# Tuning a minibinder against a GreA/GreB elongation factor

The target is a GreA/GreB family elongation factor from Paenibacillus, and the binder is a helical miniprotein of 90 residues.

Target sequence: MNHSATSTQIRQHVQRQLIALEEEKQAFLDAVFPAFGDKRTQAEQIVTRYSSCIRELLNLPDDQLCKVILIGSQVRITYLEDHDMDSFTIVYPQHAEPNENRISFLSPMGRQLLTATIGSILTIDTPAGTIDIRIDKVTFTAEDIEGGCQHER

Starting binder sequence: MKKEERKKKKRKLYRKLKIKILIMRTDDPEDQKKNKKLLKKFIEQYLELFTGEQKEIIKKIIKKMENSEDTDEFKKEILEIIESAIKEAK

Here is the predicted structure of the unmutated complex.
């Protein structure tokens, strides 16, 4: 049985992520995108923007920080068109399992969810138009936040 | 299944397929093999929403995908067929 992360665990997670993303950015990009090109450039921009954003988020009190979608978040959403719900876990690329809704933060869905907050309505871009969703719930498990991007080459 | 209910399910399938495409990994050549499995398994669950010619077209597209280099053309073709099926259902 998985237990939800405490507010302190979430803040510690964000702090560790920021250090890793700033110090190991090039190693991460080399591992995931060994060839230079548009996808690597996009990934670098996503990582840089996310790093800048979470640096600012550390200024929030714990009860606000826990409401933000981060790498490691479990997110429940509602599709406004048909009122169906889905849940996703945002993970690093090496841990992605799309069949189980464990999605990379670099995926088109994952990157559009990053840094949104509970209660937000988002317009998600797709190859065939847009989809409007609402963010219903954001949670963390200790196991998901402990398995960050620390893997060595 | 009633016509209105079938049309509603086709629209939901269309939205679900768009989401499946957004969550797929595309960073690695081996991802294409996994993406083909994901798309095939997903589409096959909904074949009964389609009858006659549309069902056979979808089956043909899936067979082509299994032989293709990547999933991009398949994604486009499948989205177009489902969109067309929704419009024809009136």
């Amino acid at each position: 049985m998985n237990h939800s992360a405490t507010s302190t665990q979430i803040r510690q997670h964000v702090q560790r992520q920021l250090i890793a993303l700033e110090e190991e950015k090039q190693a991460f990009l080399d591992a995931v995108f060994p060839a230079f090109g548009d996808k690597r450039t996009q990934a670098e921009q996503i990582v840089t923007r996310y790093s800048s954003c979470i640096r600012e988020l550390l200024n929030l009190p714990d009860d606000q920080l826990c409401k933000v979608i981060l790498i490691g978040s479990q997110v429940r959403i509602t599709y406004l068109e048909d009122h169906d719900m889905d849940s996703f876990t945002i993970v690093y690329p090496q841990h992605a399992e799309p069949n189980e809704n464990r999605i990379s933060f670099l995926s088109p869905m994952g990157r559009q969810l990053l840094t949104a907050t509970i209660g937000s309505i988002l317009t998600i871009d797709t190859p065939a138009g847009t989809i409007d969703i609402r963010i219903d719930k954001v949670t963390f498990t200790a196991e998901d936040i402990e398995g960050g991007c620390q893997h060595e080459r | 299944m009633k016509k209105e209910e079938r049309k509603k399910k086709k629209r939901k399938l269309y939205r679900k397929l768009k989401i499946k495409i957004l969550i797929m990994r595309t960073d690695d050549p081996e991802d294409q093999k996994k993406n083909k499995k994901l798309l095939k398994k997903f589409i096959e669950q909904y074949l009964e929403l389609f009858t006659g010619e549309q069902k056979e077209i979808i089956k043909k597209i899936i067979k082509k995908m299994e032989n293709s280099e990547d999933t991009d053309e398949f994604k486009k073709e499948i989205l177009e067929i489902i969109e067309s099926a929704i419009k024809e259902a009136k």

The site on the target includes a hydrophobic patch (Y79, F88, I103, M109 and I131), an acidic stretch around D82 and D84, and loops carrying F33, P98 and T126. The binder meets it with helix 1 and the loop that follows.

All structures and binding changes here are computed predictions, not laboratory observations. Each mutant is built on, and compared with, the best design so far, called the working design.

## 1. R11F+R25Q+D27P

Binder R11, in helix 1, has no stable partner on the target. In the following loop, R25 rests against target P93 and A96, and D27 against target F33. Is there any binding penalty from R11F+R25Q+D27P?

Result: None; the prediction is a bonus, and this becomes the working design. Q25 now meets target P108, P27 stays on target F33, and F11 makes no lasting contact. Binder I23 and M24 pick up target F88 and P98, respectively, and binder K34 forms a salt bridge with target E97, though binder T26 loses its hydrogen bond to target K39. Proline may stiffen the loop and suit an aromatic neighbor better than aspartate does, but the mutations' effects cannot be separated.

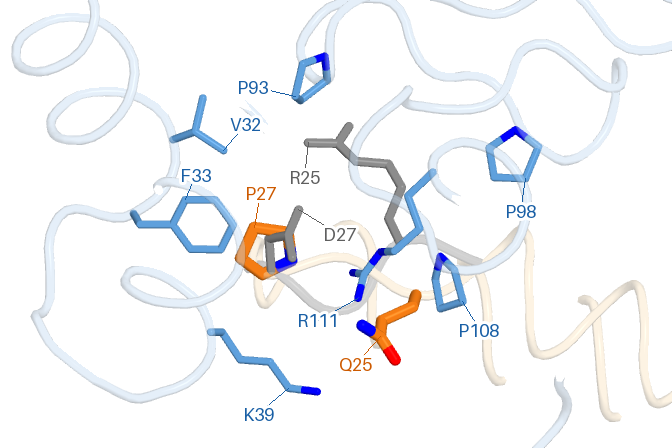
R25Q and D27P, with old side chains in gray, new ones in orange, and target residues including F33, P93 and P108 in blue. Here and below, any dashes link polar atoms that lie close in one sampled model; a bond that most other predictions lack is treated as absent in the text.

## 2. K12N+Y14I+I21H

In helix 1, K12 lies against target D82 and forms a salt bridge with D84, while Y14 and I21 only graze target A128 and P127. What does K12N+Y14I+I21H do to binding?

Result: It sharply weakens predicted binding. N12 hardly reaches target D82, and I14 and H21 find no stable partners. Removing a positive charge beside the acidic stretch is the likeliest cause.

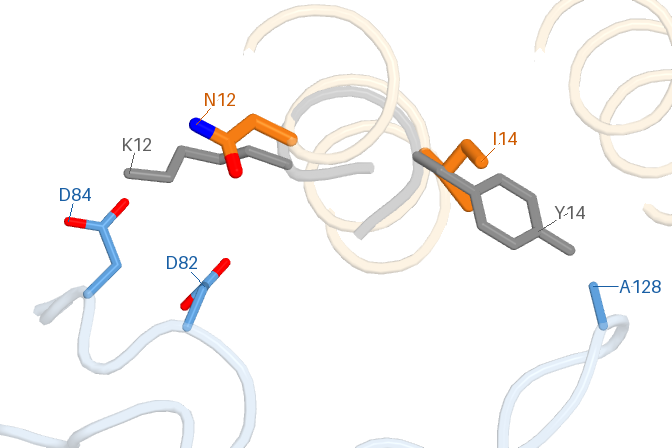
K12N and Y14I with target D82, D84 and A128.

## 3. I23F+K76I

Binder I23, at the end of helix 1, nestles among target F88, P98, I103 and M109. K76, in helix 4, brushes target P127. Is I23F+K76I an upgrade or a downgrade?

Result: A large predicted downgrade. F23 keeps the same neighbors and I76 settles onto target P127, but losses elsewhere include the salt bridge from binder K34 to target E97. The aromatic ring may be too bulky here, nudging nearby contacts apart.

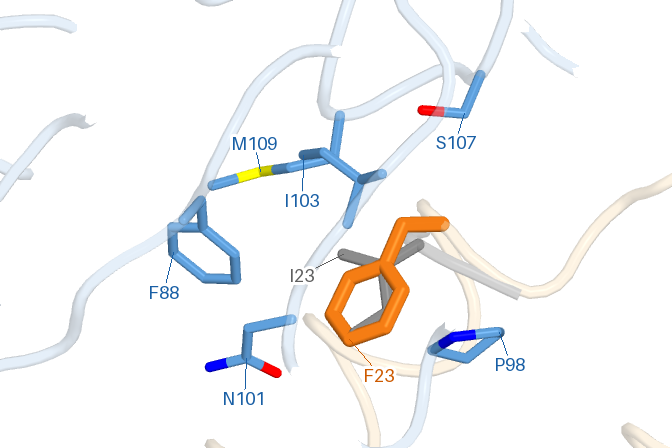
I23F among target F88, P98, I103 and M109.

## 4. K20L+I23M+M24I

Along helix 1, K20 has no regular target contact, I23 sits in the hydrophobic patch, and M24 leans on target P98. Does K20L+I23M+M24I carry a binding penalty?

Result: Yes, a heavy one in the model. M23 loses target P98, I24 still touches it, and L20 remains unengaged. The salt bridge from binder D72 to target K39 also goes. Flexible methionine may fill the patch less snugly than branched isoleucine.

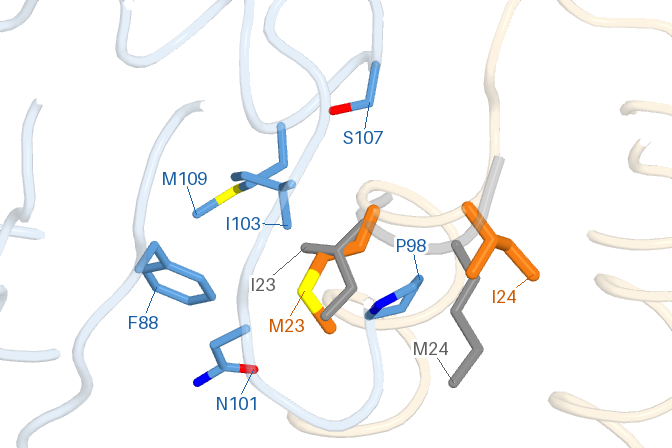
I23M and M24I with target F88, P98, I103 and M109.

## 5. L22M+I23Q+K76A

Binder L22, in helix 1, presses against target P108, M109 and T126, and its backbone hydrogen-bonds to that of M109. I23 occupies the adjoining patch, and K76 skims target P127. How does L22M+I23Q+K76A affect binding?

Result: Computed binding is much weaker. M22 preserves the leucine's contacts and A76 still skims target P127, but Q23 retains only target I103. A polar amide in these oily surroundings is the main suspect.

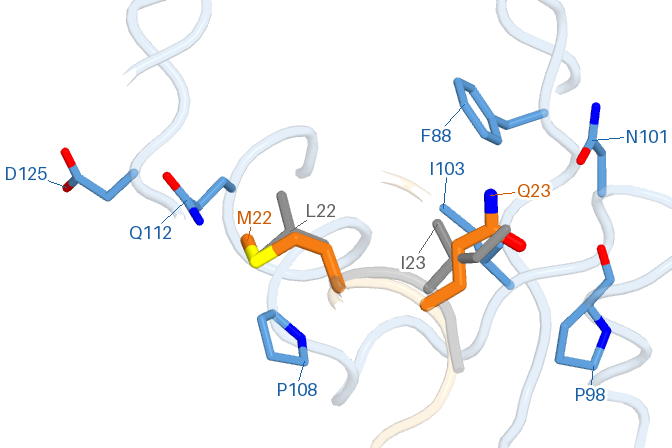
L22M and I23Q with target F88, P98, I103 and P108.

## 6. Y14I+I19Y+L22V

Binder I19, in helix 1, is surrounded by target Y79, F88, M109 and I131. L22 holds the region around target M109, and Y14 just reaches target A128. Is Y14I+I19Y+L22V a step up or down?

Result: A long step down in predicted binding. The model cannot place this mutant reliably, so there are no new contacts to read. Tyrosine could crowd position 19, and valine could be too short at 22.

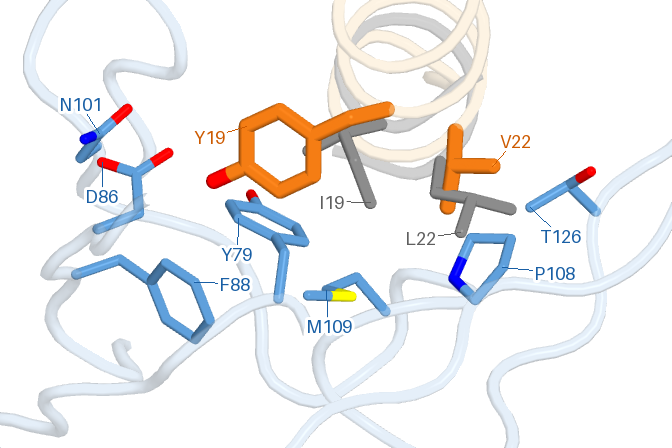
L22V and I19Y with target Y79, F88, P108 and M109.

## 7. R15L+I23G+L38Y

Binder R15, in helix 1, lies along target Y79 and I131 and forms salt bridges with target D82 and D84. I23 fills the hydrophobic patch, and L38, in helix 2, touches target N99. Any binding penalty from R15L+I23G+L38Y?

Result: Yes, a severe one is predicted, and no dependable binding arrangement emerges. Leucine cannot pair with aspartates, and glycine removes a side chain while tending to loosen helices, so either could contribute.

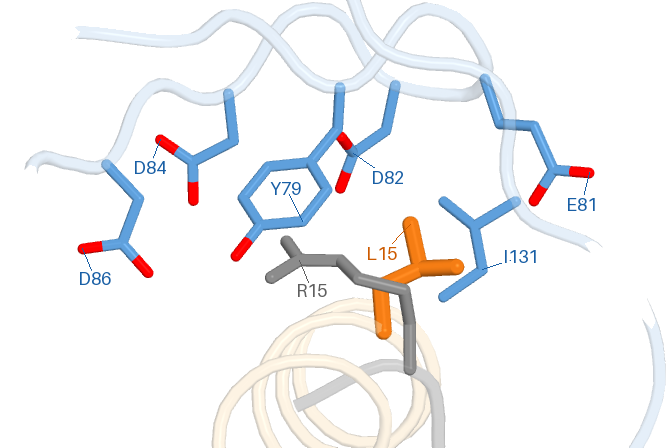
R15L with target Y79, D82, D84 and I131.

## 8. R15Y+L22Q+N35K

Binder R15 pairs with the target's aspartates, L22 covers target P108 and M109, and N35, in helix 2, grazes target P98. What happens to binding with R15Y+L22Q+N35K?

Result: Modelled binding falls steeply, and the binder's placement becomes uncertain. Plausibly, the mutant gives up charge pairing at position 15 and hydrophobic packing at 22 together.

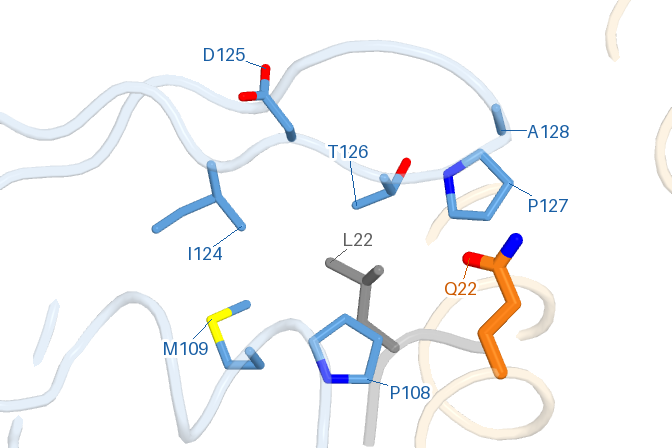
L22Q with target P108, M109 and T126.

## 9. P27I+D72E

The binder's loop residue P27 rests on target F33, and D72, in helix 4, pairs with target K39. Is P27I+D72E an upgrade or a downgrade?

Result: A major downgrade in the prediction. The binder shifts, I27 meets target P98, and E72 has no stable partner. Binder R15 leaves target Y79, D82 and D84 for E81, while binder K16 takes up target D84. The proline's rigidity may have helped keep helix 1 aligned.

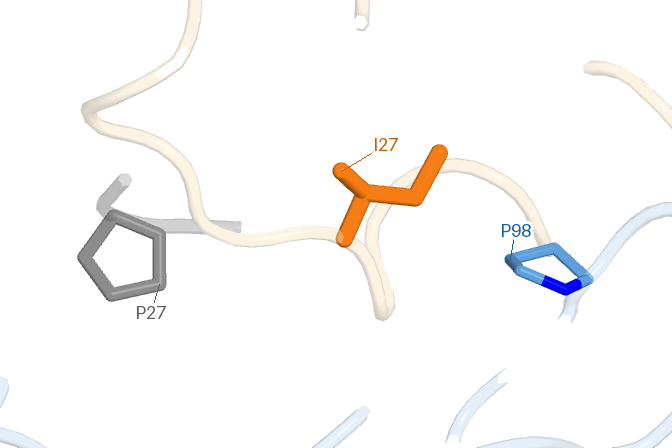
P27I near target P98, with the old binder overlaid on the new pose.

## 10. R15M+K18V

Binder R15 spans target Y79, I131 and the aspartates. K18, a helical turn along, lies against target T126 and I131. Does R15M+K18V cost any binding?

Result: Yes, the expected cost is large. V18 keeps the lysine's partners, but M15 holds only target I131. Binder F11 gains target E81, and binder D72 loses target K39. Methionine probably mimics arginine's greasy stem without replacing its charged tip.

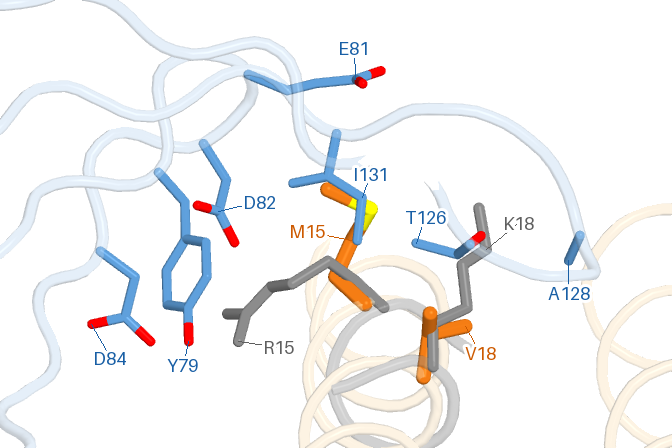
R15M and K18V with target D82, D84, T126 and I131.

## 11. R15P+I23A

Binder R15 engages the acidic stretch, while I23 contacts target F88, P98, I103 and M109. What does R15P+I23A do to binding?

Result: It greatly weakens predicted binding, leaving no trustworthy model of the complex. Proline removes the charge and may kink helix 1, and alanine likely leaves the patch underfilled.

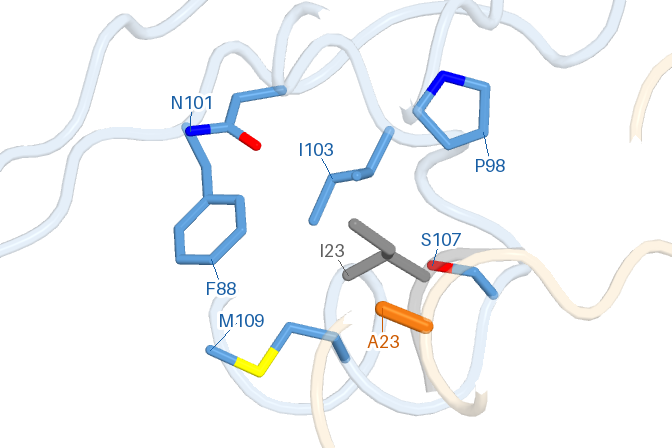
I23A with target F88, P98, I103 and M109.

## 12. R15V+L22I+N35Y

Binder R15 pairs with target D82 and D84, L22 hydrogen-bonds through its backbone to target M109, and N35 lightly touches target P98. Is R15V+L22I+N35Y a gain or a loss?

Result: A big loss in computed binding. The binder docks differently, with V15 on target E81 and D82, I22 on target T126, G129 and I131, and Y35 on target P98. These contacts apparently cannot replace the arginine's salt bridges and the backbone hydrogen bond.

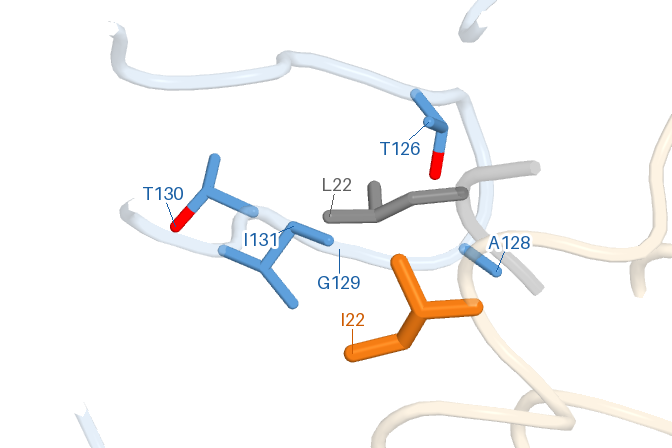
L22I with target T126, G129 and I131, the old binder overlaid on the new pose.

## 13. D72E+A85L

In helix 4, D72 forms a salt bridge with target K39, and A85 makes no lasting target contact. Any binding penalty from D72E+A85L?

Result: None to speak of in the prediction, and no bonus either, so the working design stays. E72 only brushes target K39 and P127, L85 finds no partner, and binder K76 settles against target P127. The salt bridge seems dispensable, which points toward P27I as the problem in mutant 9.

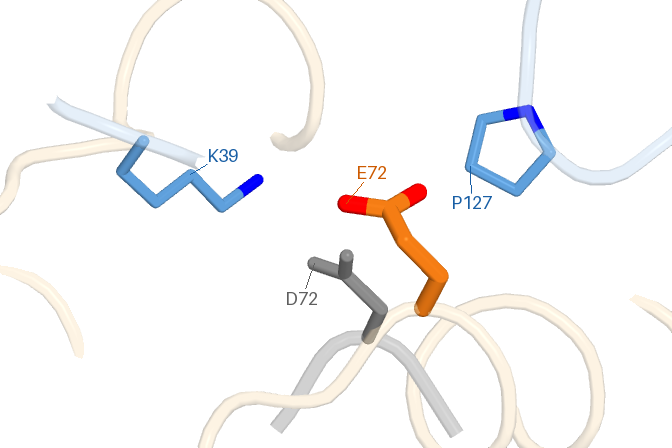
D72E with target K39 and P127.

## 14. K10Q+L13F

Binder K10 and L13 sit in helix 1, and neither touches the target consistently. Is K10Q+L13F an upgrade or a downgrade?

Result: A predicted upgrade, and both mutations join the working design. Q10 and F13 make no stable target contact either, so the contacts do not explain the gain.

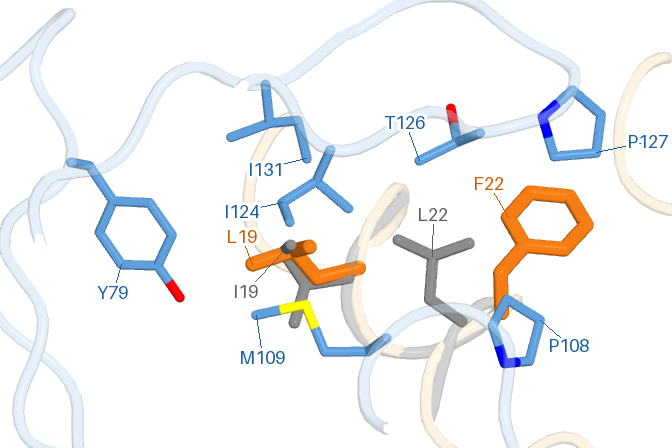
K10Q and L13F, with no target residue close enough to draw.

## 15. R15I+K18Y+Q25D

Hold on to the binder's helix 1 contacts here.A correction on order comes first: one mutant, I19L+L22F+M24F, precedes K10Q+L13F and is built on the working design from mutant 1. It replaces binder I19 (against target Y79, F88, M109 and I131), L22 (against target P108, M109 and T126) and M24 (against target P98). Its predicted binding is far weaker, with no reliable placement, perhaps because the reshaped side chains no longer fit the patch.

Back on the current working design, R15 pairs with the target's aspartates, K18 lies on target T126 and I131, and Q25 meets target P108. Any binding penalty from R15I+K18Y+Q25D?

Result: Yes, a steep one is predicted, and the binder cannot be placed with confidence. Removing positive charges and adding a negative one probably suits this partly acidic site poorly.

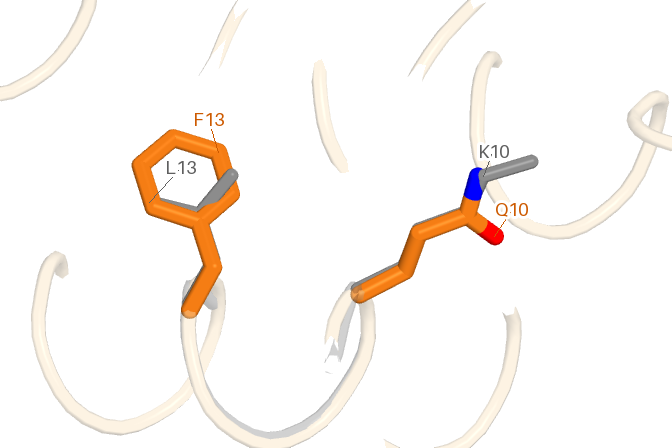
K10Q and L13F, with no target residue in range, appear here, whereas the preceding close-up actually shows L22F and I19L with target Y79, P108 and M109.



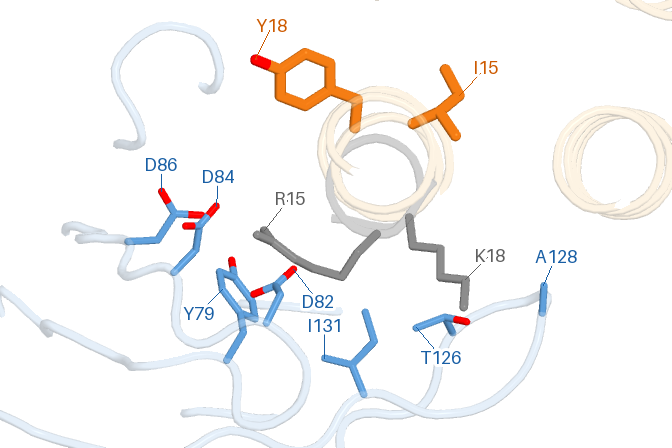
R15I and K18Y with target D82, D84 and I131, the mutant overlaid on the earlier design's pose.

## 16. K12E+R15Q+K16R

Binder K12 and R15 engage target D82 and D84, while K16 just reaches D84. What does K12E+R15Q+K16R do to binding?

Result: Modelled binding is much weaker. R16 takes over target Y79, D82 and D84, Q15 hydrogen-bonds to target E81, and E12 scarcely touches target D82. Binder L22 loses its backbone hydrogen bond. Glutamate likely repels the acidic stretch, and the relocated arginine does not make up the difference.

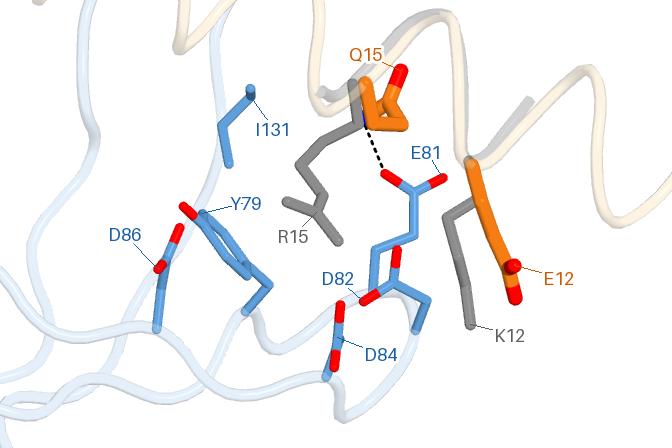
R15Q and K12E with target E81, D82 and D84.

## 17. Y14W+R15I+K18R

Binder Y14 grazes target A128, R15 pairs with the aspartates, and K18 rests on target T126 and I131. Is Y14W+R15I+K18R an upgrade or a downgrade?

Result: A large predicted downgrade. R18 pairs with target E81 and keeps I131, but I15 only skims the acidic stretch and W14 has no stable partner. Binder K12 and I19 also lose packing. Again, a nearby arginine seems unable to stand in for R15.

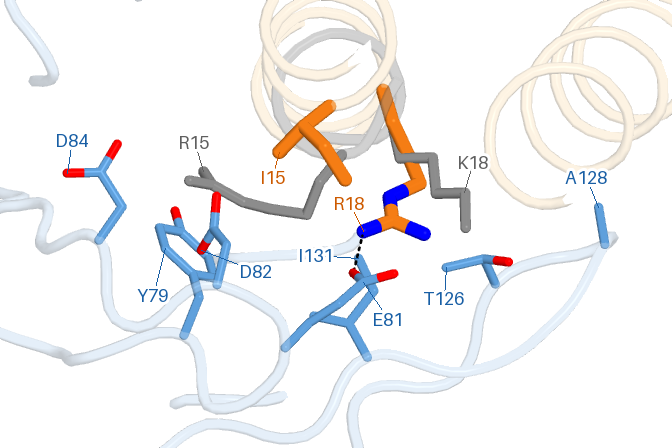
R15I and K18R with target E81, D82, D84 and I131.

## What this target wants

The best design carries K10Q+R11F+L13F+R25Q+D27P and is predicted to bind far better than the start.

Final binder sequence: MKKEERKKKQFKFYRKLKIKILIMQTPDPEDQKKNKKLLKKFIEQYLELFTGEQKEIIKKIIKKMENSEDTDEFKKEILEIIESAIKEAK

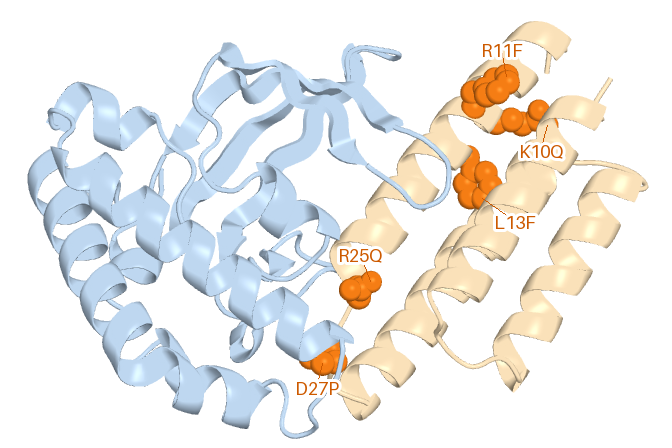
The final complex, with the target in pale blue, the binder in pale orange, and side chains changed from the start as orange spheres.

The predictions favor a helix that pairs positive charge with closely fitted hydrophobic side chains. Binder K12 and R15 meet target D82 and D84, while binder I19, L22 and I23 cover the hydrophobic patch, with K18 at its edge and the L22 backbone bonded to target M109. In the binder's loop, Q25 and a rigid P27 are favored, and the D72 salt bridge appears optional.

The predictions argue against removing the charges at binder positions 12 and 15, or making 19, 22 and 23 larger, smaller or polar. Because mutations always come in groups here, these preferences are inferred from recurring patterns.